# A minibinder against a Bacteroidota histidine phosphatase family protein

The starting design was a 74-residue helical minibinder set against a strand and neighbouring helices of a histidine phosphatase family protein from Bacteroidota.

Target sequence: MKTLYLVRHSKSSWEDQEFDDFDRPLKSSGVKDAYLMGSYLRNKGIMPGLILSSPAARALNTAVVFSGQMGFPYSGILLSIKLYESSAGDILDVISGLNTSEDSIMVFGHDPSLSNLFMKLTGISIEKIPTSAVAAIALNINDWEDIKASKGELVFMEKPKEVKANVK

Starting design: MSVFEFILSVILKNDPISIDELLEFLADVIKKIGYYLEGAKSDDDEELMKNAKKYIIEWLRSRGIIVDDDFFDD

In silico complex, binder last:
Amino acid sequence: MKTLYLVRHSKSSWEDQEFDDFDRPLKSSGVKDAYLMGSYLRNKGIMPGLILSSPAARALNTAVVFSGQMGFPYSGILLSIKLYESSAGDILDVISGLNTSEDSIMVFGHDPSLSNLFMKLTGISIEKIPTSAVAAIALNINDWEDIKASKGELVFMEKPKEVKANVK
Amino acid sequence: MSVFEFILSVILKNDPISIDELLEFLADVIKKIGYYLEGAKSDDDEELMKNAKKYIIEWLRSRGIIVDDDFFDD
Repeated sequence: MKTLYLVRHSKSSWEDQEFDDFDRPLKSSGVKDAYLMGSYLRNKGIMPGLILSSPAARALNTAVVFSGQMGFPYSGILLSIKLYESSAGDILDVISGLNTSEDSIMVFGHDPSLSNLFMKLTGISIEKIPTSAVAAIALNINDWEDIKASKGELVFMEKPKEVKANVK
Repeated sequence: MSVFEFILSVILKNDPISIDELLEFLADVIKKIGYYLEGAKSDDDEELMKNAKKYIIEWLRSRGIIVDDDFFDD
């Protein structure tokens, strides 16, 4: 069994037009949400075997914050430009080609491709994965190269608003 | 080619690439160019190298990666 964690990057600045989209930064509230969600995952004992991220600033910064909170060395985060301005199929192609024995992968990316991938794998219809949300999907496969033809079950989806409500 | 385009070309050519592998490639290239430029003795070349290092550090910091100002210095 394999586990895929889908993470939509945290809130980014919509008003700062000085940056190209690739370099658009996180808002301070987005950084805070990333700290909160990373700490939440640590408290659940979640440590992914691999972290895969788009190199866009908002995605990678989210991944670096999560990794720090979970204790994953950020130097080991894998970057793929193929996750930026991509389709659900492009994400699946990257994952299927990793040739890894790890049992879990956490992917930091962008909409609409992440939400489309979520729906493709689980069959669950949603409008979108919220920013900073984590969707954990269980896949009954032995090798990641089989992911393209696989179906998964949603284990959990958590978002900052729900985590804040449970922490007094 | 801009420093930005160079970073993306390294990522694309080695995709997927880890952060530590990216940093090693960038440091190696900077070191090799620095060695070559010692023979050239050009102030313009030294300023270009300084600006390239600064840009790469800012690119890393904007992504939450902690590096010192002298990260690419010998």

Binder residues 17 to 20 formed backbone hydrogen bonds along target S75 to L79, and D15 reached target S80 and I81. The binder's first helix lay against target F22, P55 and I81, while R63 in its third helix made a salt bridge to target D23. All structures and effects on binding here were computed, not measured.

Each mutant was built on the best design so far, called the parent. Residues belong to the binder unless marked as the target's.

## The loop at the target strand and its flanking helices

The first mutant was L8F/D15H/P16F/L22G. L8 had rested on target F22, and D15 had hydrogen-bonded to target S80 and the I81 backbone. P16 and L22 had only grazed the strand. Predicted affinity fell sharply, and no reliable pose emerged. Histidine may have failed to replace the aspartate's bonds, and glycine may have weakened the second helix.

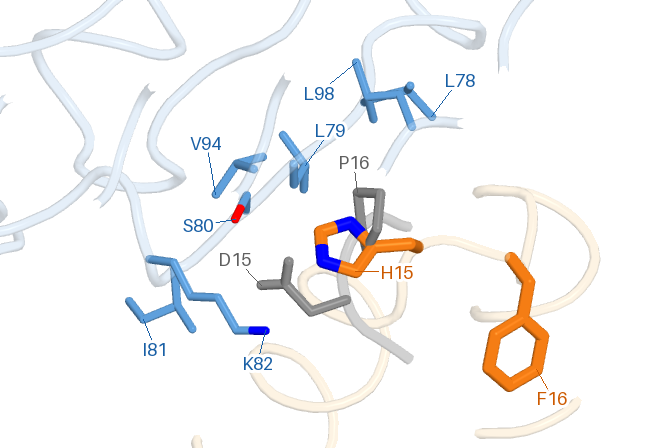
D15H and P16F, overlaid on the parent's pose near target L78 to K82, with old side chains gray, new ones orange and target residues blue. Here and below, any dashes link polar atoms that lie close in one sampled model; the description keeps to bonds found in a majority of the models.

L8I/P16E/S62A/R63Q changed L8 on target F22, the lightly contacting P16 and S62, and R63, which had paired with target D23 and bonded to the P55 backbone. Predicted affinity dropped steeply. The binder could not be placed with confidence, possibly because neutral glutamine cannot form the salt bridge.

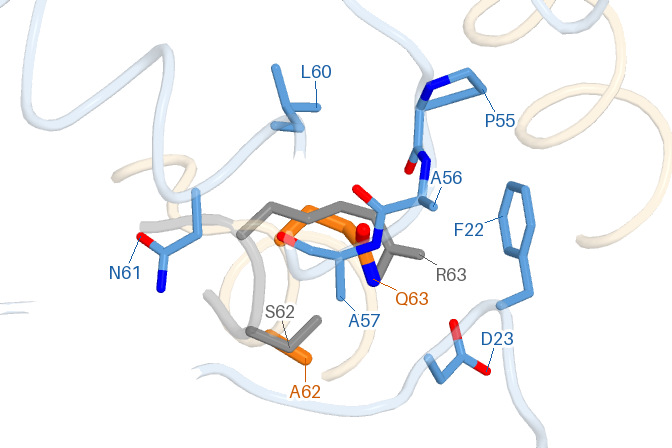
R63Q and S62A, overlaid on the parent's pose near target D23, P55 and A57.

In F4I/S18A/I19S/S62T, F4 had touched target F22, and I19 had nestled among target Y74, S75, I77 and L79. Both serines had been marginal. The result was a large fall in predicted affinity, with no dependable pose. A small polar residue at 19 probably left a hydrophobic patch uncovered.

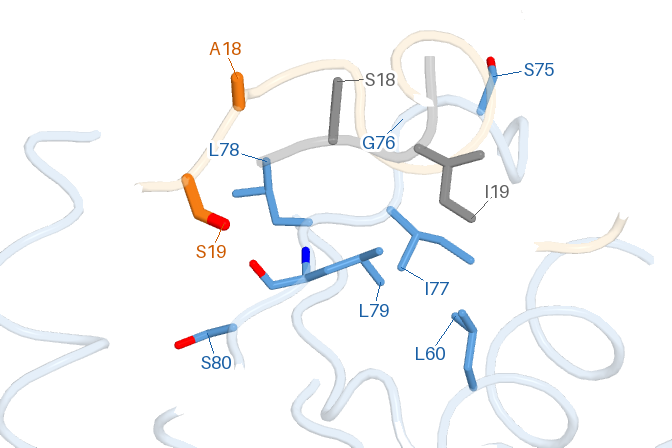
I19S and S18A, overlaid on the parent's pose along target S75 to L79.

D15N/Y55E altered the aspartate bonded to target S80 and I81, along with a tyrosine that had brushed target D23. Predicted affinity fell. Neither new residue held a steady contact, and the first helix lost its hold on target F22. Asparagine is about the size of aspartate, so the charge may have mattered, although Y55E could have contributed.

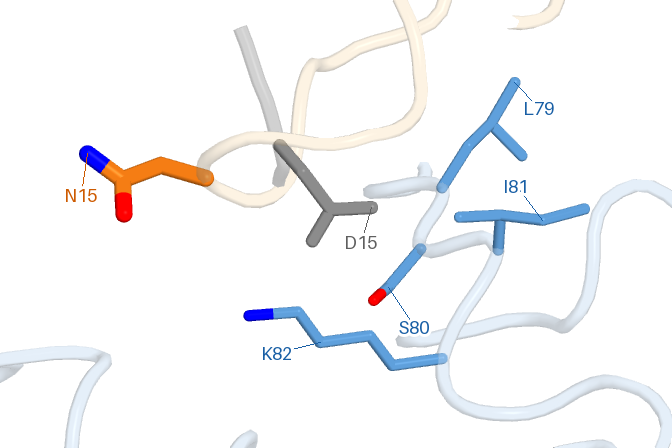
D15N beside target S80, I81 and K82.

F4I/I19A shrank the side chains that had met target F22 and the patch around target I77 and L79. Predicted affinity fell a long way, and the pose became uncertain. Alanine is nonpolar but short, suggesting that position 19 needed bulk as well, though the effect of F4I was not separated.

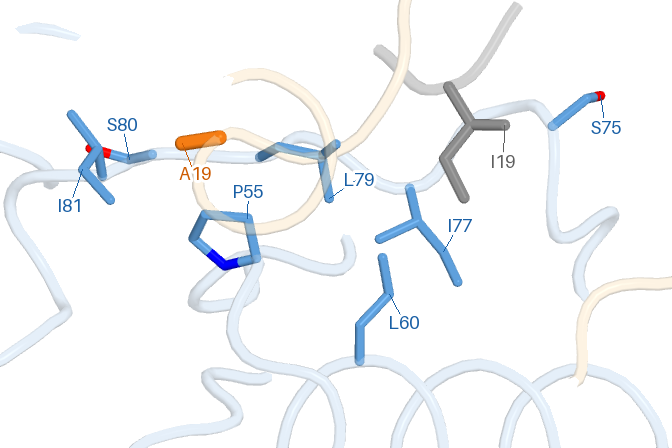
I19A, overlaid on the parent's pose near target S75, I77 and L79.

I17R/S18W/L22R/I66E replaced I17, whose backbone had paired with target L79, and the peripheral S18, L22 and I66. A steep fall in predicted affinity followed, without a credible pose. Putting charges in place of hydrophobic side chains may have disturbed the binder's fold.

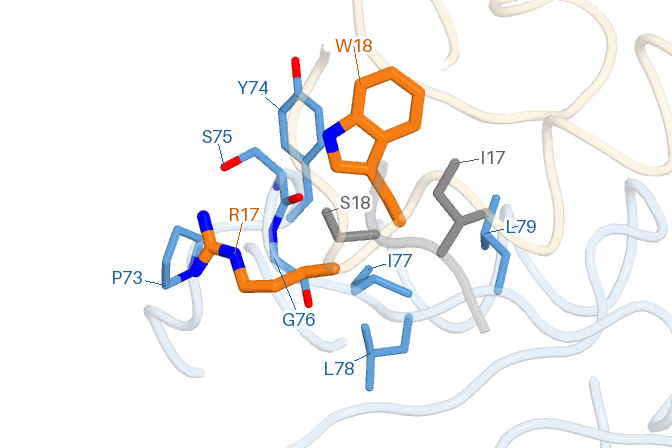
S18W and I17R, overlaid on the parent's pose along target S75 to L79.

S18T/I19L/D20Q/V29E involved S18, which had skimmed target S75 to L78, I19 on the hydrophobic patch, and D20, backbone-bonded to target S75. V29 had made no lasting contact. Predicted affinity rose, and this mutant became the parent.

T18 now lay against target G76 and L78, while L19 and Q20 kept the backbone bonds. P16 gained contact with target L78, and I65 moved from target Y74 to target L60 and N61. Threonine's extra methyl group and its preference for extended backbone may have tightened the fit, but no edit was tested alone.

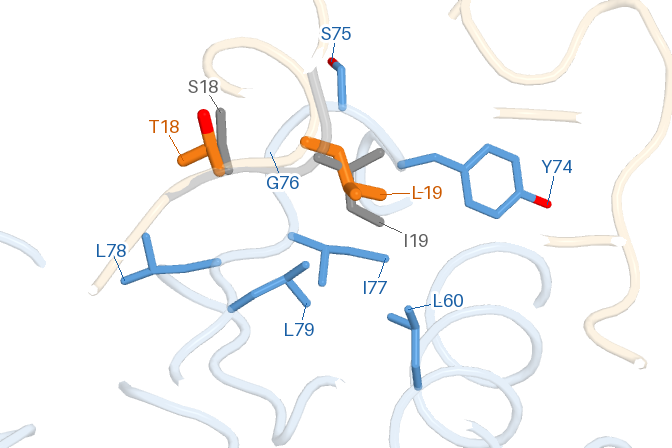
I19L and S18T along target S75 to L79.

L19Y/S62H enlarged L19, which had touched target S75, I77 and L79, and S62, which had just reached target F19. Predicted affinity fell heavily. Y19 met target Y74 but lost target L79 and the backbone bond to target S75, and T18 came away from the target. H62 gained contacts with target F19 and D23. The tyrosine ring may have been too large for the backbones to stay closely paired.

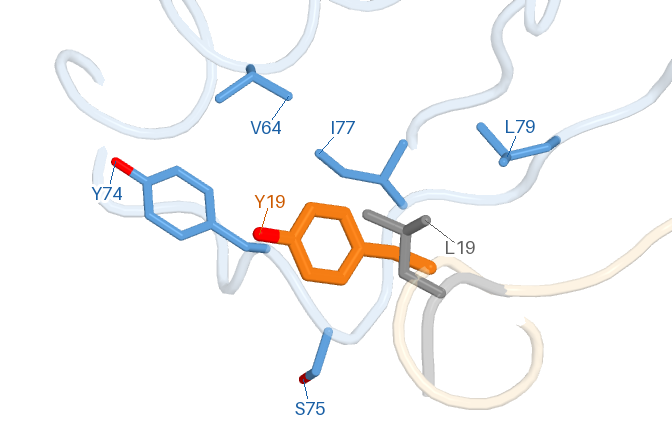
L19Y near target Y74, S75, I77 and L79.

In P16L/I17F/S62Q/G64Y, P16 had leaned on target L78 and S62 had grazed target F19. The backbones of I17 and G64 had bonded to target L79 and N61, respectively. Predicted affinity was far lower. L16 reached target S80 and L98, and Y64 reached target F19 and P25, but the binder shifted and D15 lost its hydrogen bonds. The new packing apparently did not make up for that displacement.

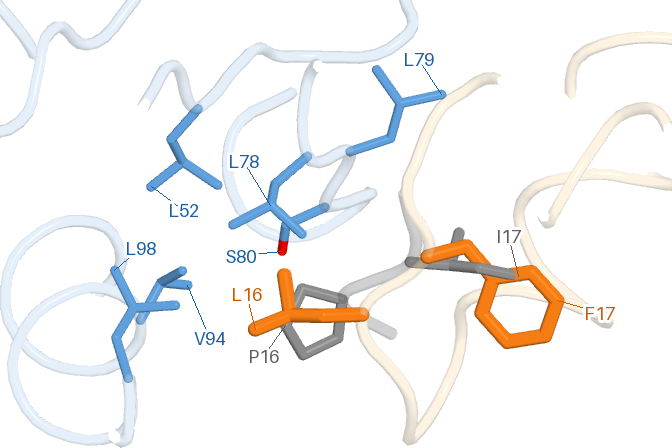
P16L and I17F near target L78, L79, S80 and L98.

## The binder's tail and the target's aromatic residues

L37D/D74Q changed a loop leucine with no steady target contact and the final residue, which had lightly touched target P73 and Y74. Predicted affinity rose, and both edits were carried into the new parent. Q74 lay against target Y74 and bonded to its backbone, while D37 stayed clear of the target. Removing a charge may have helped the tail settle, but an indirect effect of L37D was also possible.

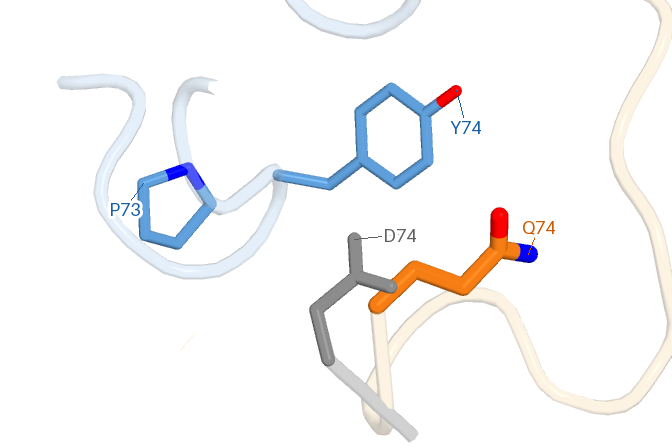
D74Q beside target P73 and Y74.

L8V/L12F/T18V/Q20E altered L8 on target F22, L12 on target I81, T18 on target G76 and L78, and Q20 on target S75. Predicted affinity plunged, and no trustworthy pose remained. Crowding by F12 or loss of the threonine hydroxyl could have been responsible.

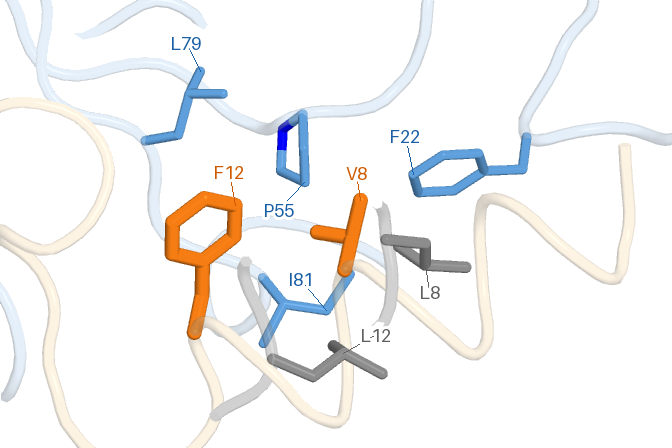
L12F and L8V near target F22, P55 and I81.

L12K/I56L replaced the leucine on target I81 and an isoleucine with no regular target contact. Predicted affinity held about level, so the parent was kept. K12 only brushed target I81, and I11 gained target P55. The backbone bond from Q74 disappeared, as did contacts from W59 and L60 to target L60. Close packing at position 12 seemed dispensable.

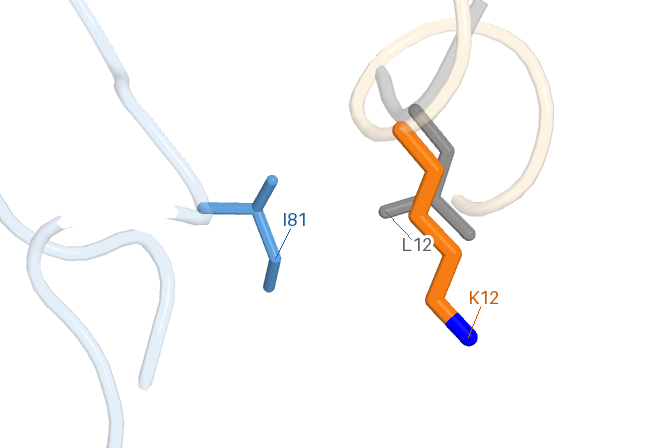
L12K beside target I81.

L8D/S62A put a charge where leucine had covered target F22 and trimmed the serine near target F19. Predicted affinity was essentially unchanged, and the parent stayed. D8 made no steady contact, I11 gained target P55, and Q74 again lost its backbone bond. Neither that bond nor the packing of L8 appeared essential.

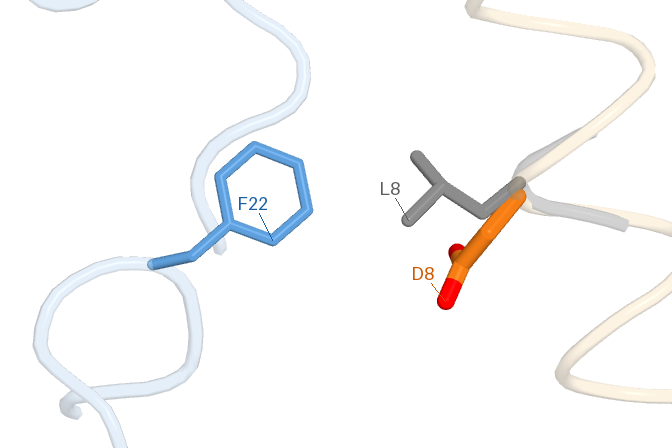
L8D beside target F22.

## The third helix and the strand edge

In D15R/Q20F/R63M/F72M, D15 had bonded to target S80 and I81, Q20 had met target S75, and F72 had grazed it. R63 had bonded to target D23 and the backbones of target F22 and P55. Predicted affinity fell sharply. R15 merely skimmed target L79, and M63 kept only target A57. F20 held its backbone bond, but L19 lost its own to target S75. Stripping polar anchors from opposite ends of the site was the likely cause.

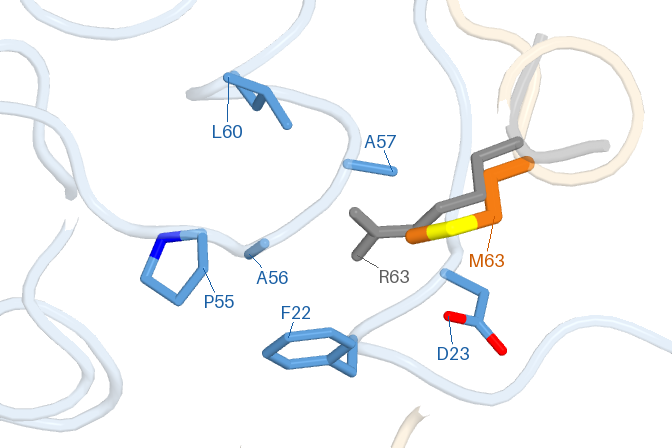
R63M near target F22, D23, P55 and A57.

L8I/L60E changed the leucines that had rested on target F22 and target L60, respectively. Predicted affinity hardly moved, and the parent was retained. I8 still touched target F22, although R63 no longer did, and E60 made only slight contact. G64 picked up target N61 and I66 picked up target V31, perhaps offsetting the losses. With S62A also tolerated, this pointed to P16E or R63Q as the source of the second mutant's fall.

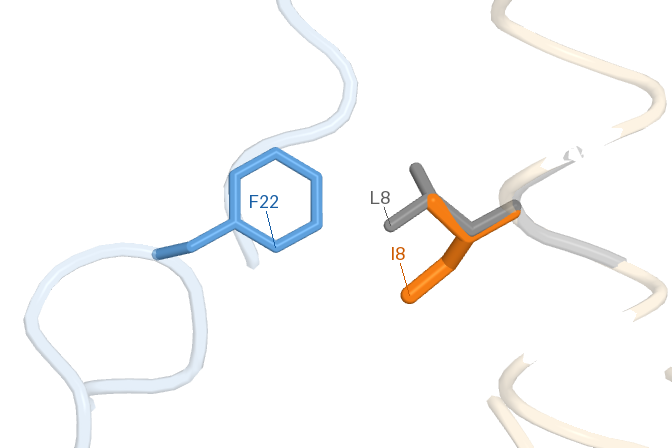
L8I beside target F22.

I11F/D15L/L19S/S62L replaced I11 and L19, both on target L79, the hydrogen-bonding D15, and S62 near target F19. Predicted affinity dropped far below the parent's, with no convincing pose. The chemistry was probably mismatched at both sites: L15 could not make side-chain hydrogen bonds, and S19 offered little nonpolar surface.

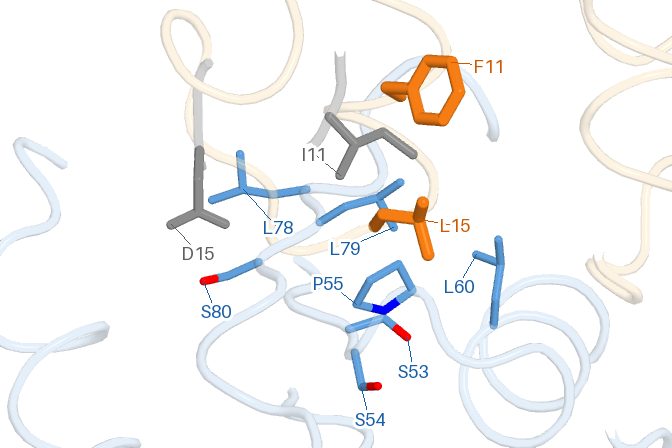
D15L and I11F, overlaid on the parent's pose near target P55, L79 and S80.

I17M/L19F/I65L/F71Y kept each position largely hydrophobic. I17 and L19 had paired with the target backbone, I65 had touched target L60, N61 and V64, and F71 had lain on target V64 and Y74. Predicted affinity fell steeply. The pairing survived and F19 added target L60 and Y74, but L65, binder L60 and Q74 all lost contacts. The contacts did not clearly explain so large a fall, though an aromatic ring at 19 may again have fitted poorly.

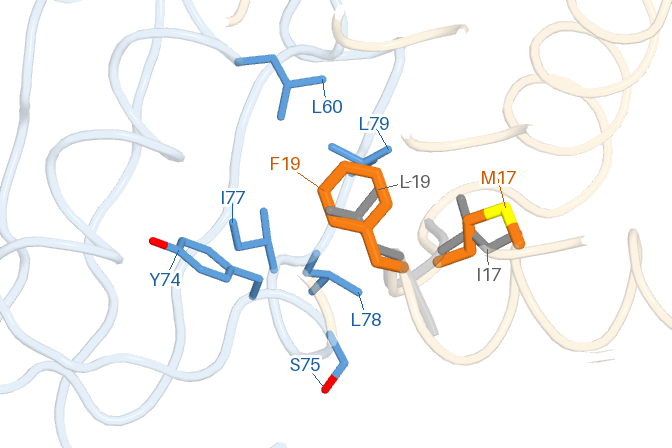
L19F and I17M near target L60, Y74, I77 and L79.

I11Q/I17K/T18N/F72M changed I11 and I17 at target L79, T18 at target G76 and L78, and F72 at the edge of target S75. There was a large fall in predicted affinity, and the binder had no well-defined pose. Removing nonpolar, β-branched side chains may have loosened the segment that paired with the strand.

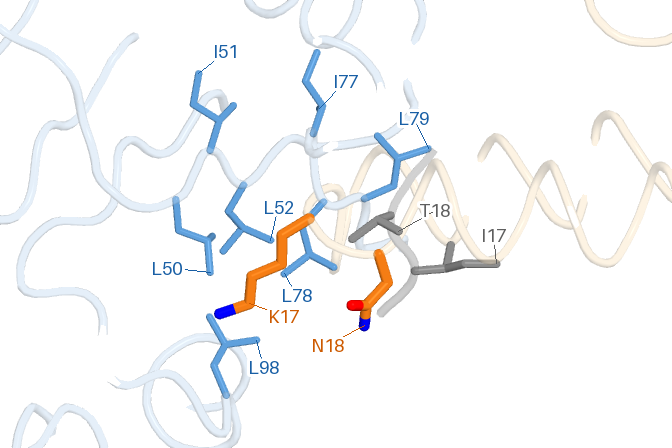
T18N and I17K, overlaid on the parent's pose near target I77, L78 and L79.

## The whole interface

The best design carried S18T/I19L/D20Q/V29E and L37D/D74Q. Its predicted affinity was far above that of the starting design, and its interface was modelled with confidence.

Final design: MSVFEFILSVILKNDPITLQELLEFLADEIKKIGYYDEGAKSDDDEELMKNAKKYIIEWLRSRGIIVDDDFFDQ

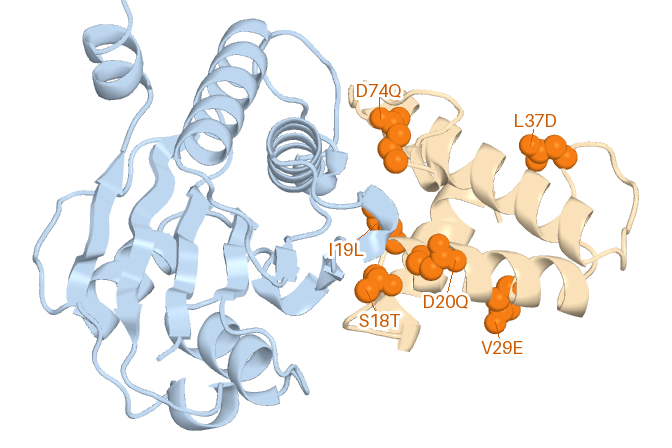
The final complex, with the target pale blue, the binder pale orange and side chains that differ from the start as orange spheres.

The predictions favored backbone pairing along target S75 to L79, with isoleucine at 17, threonine at 18 and a medium-sized aliphatic residue at 19, which was leucine in the best design. They also favored polar anchors on either side: aspartate at 15 for target S80 and I81, and arginine at 63 for target D23 and the nearby backbone. I65, F71 and Q74 covered the target surface from L60 to Y74, with glutamine at 20 against target S75. Positions 8, 12 and 60 each accepted a charged residue with little predicted change.

The predictions disfavored small or aromatic residues at 19 and every tested replacement of D15, P16, I17 or R63. Because edits always came in groups, these preferences remained inferences. New packing at the rim was predicted to be a poor trade whenever it came with a loss of the backbone pairing or the polar anchors.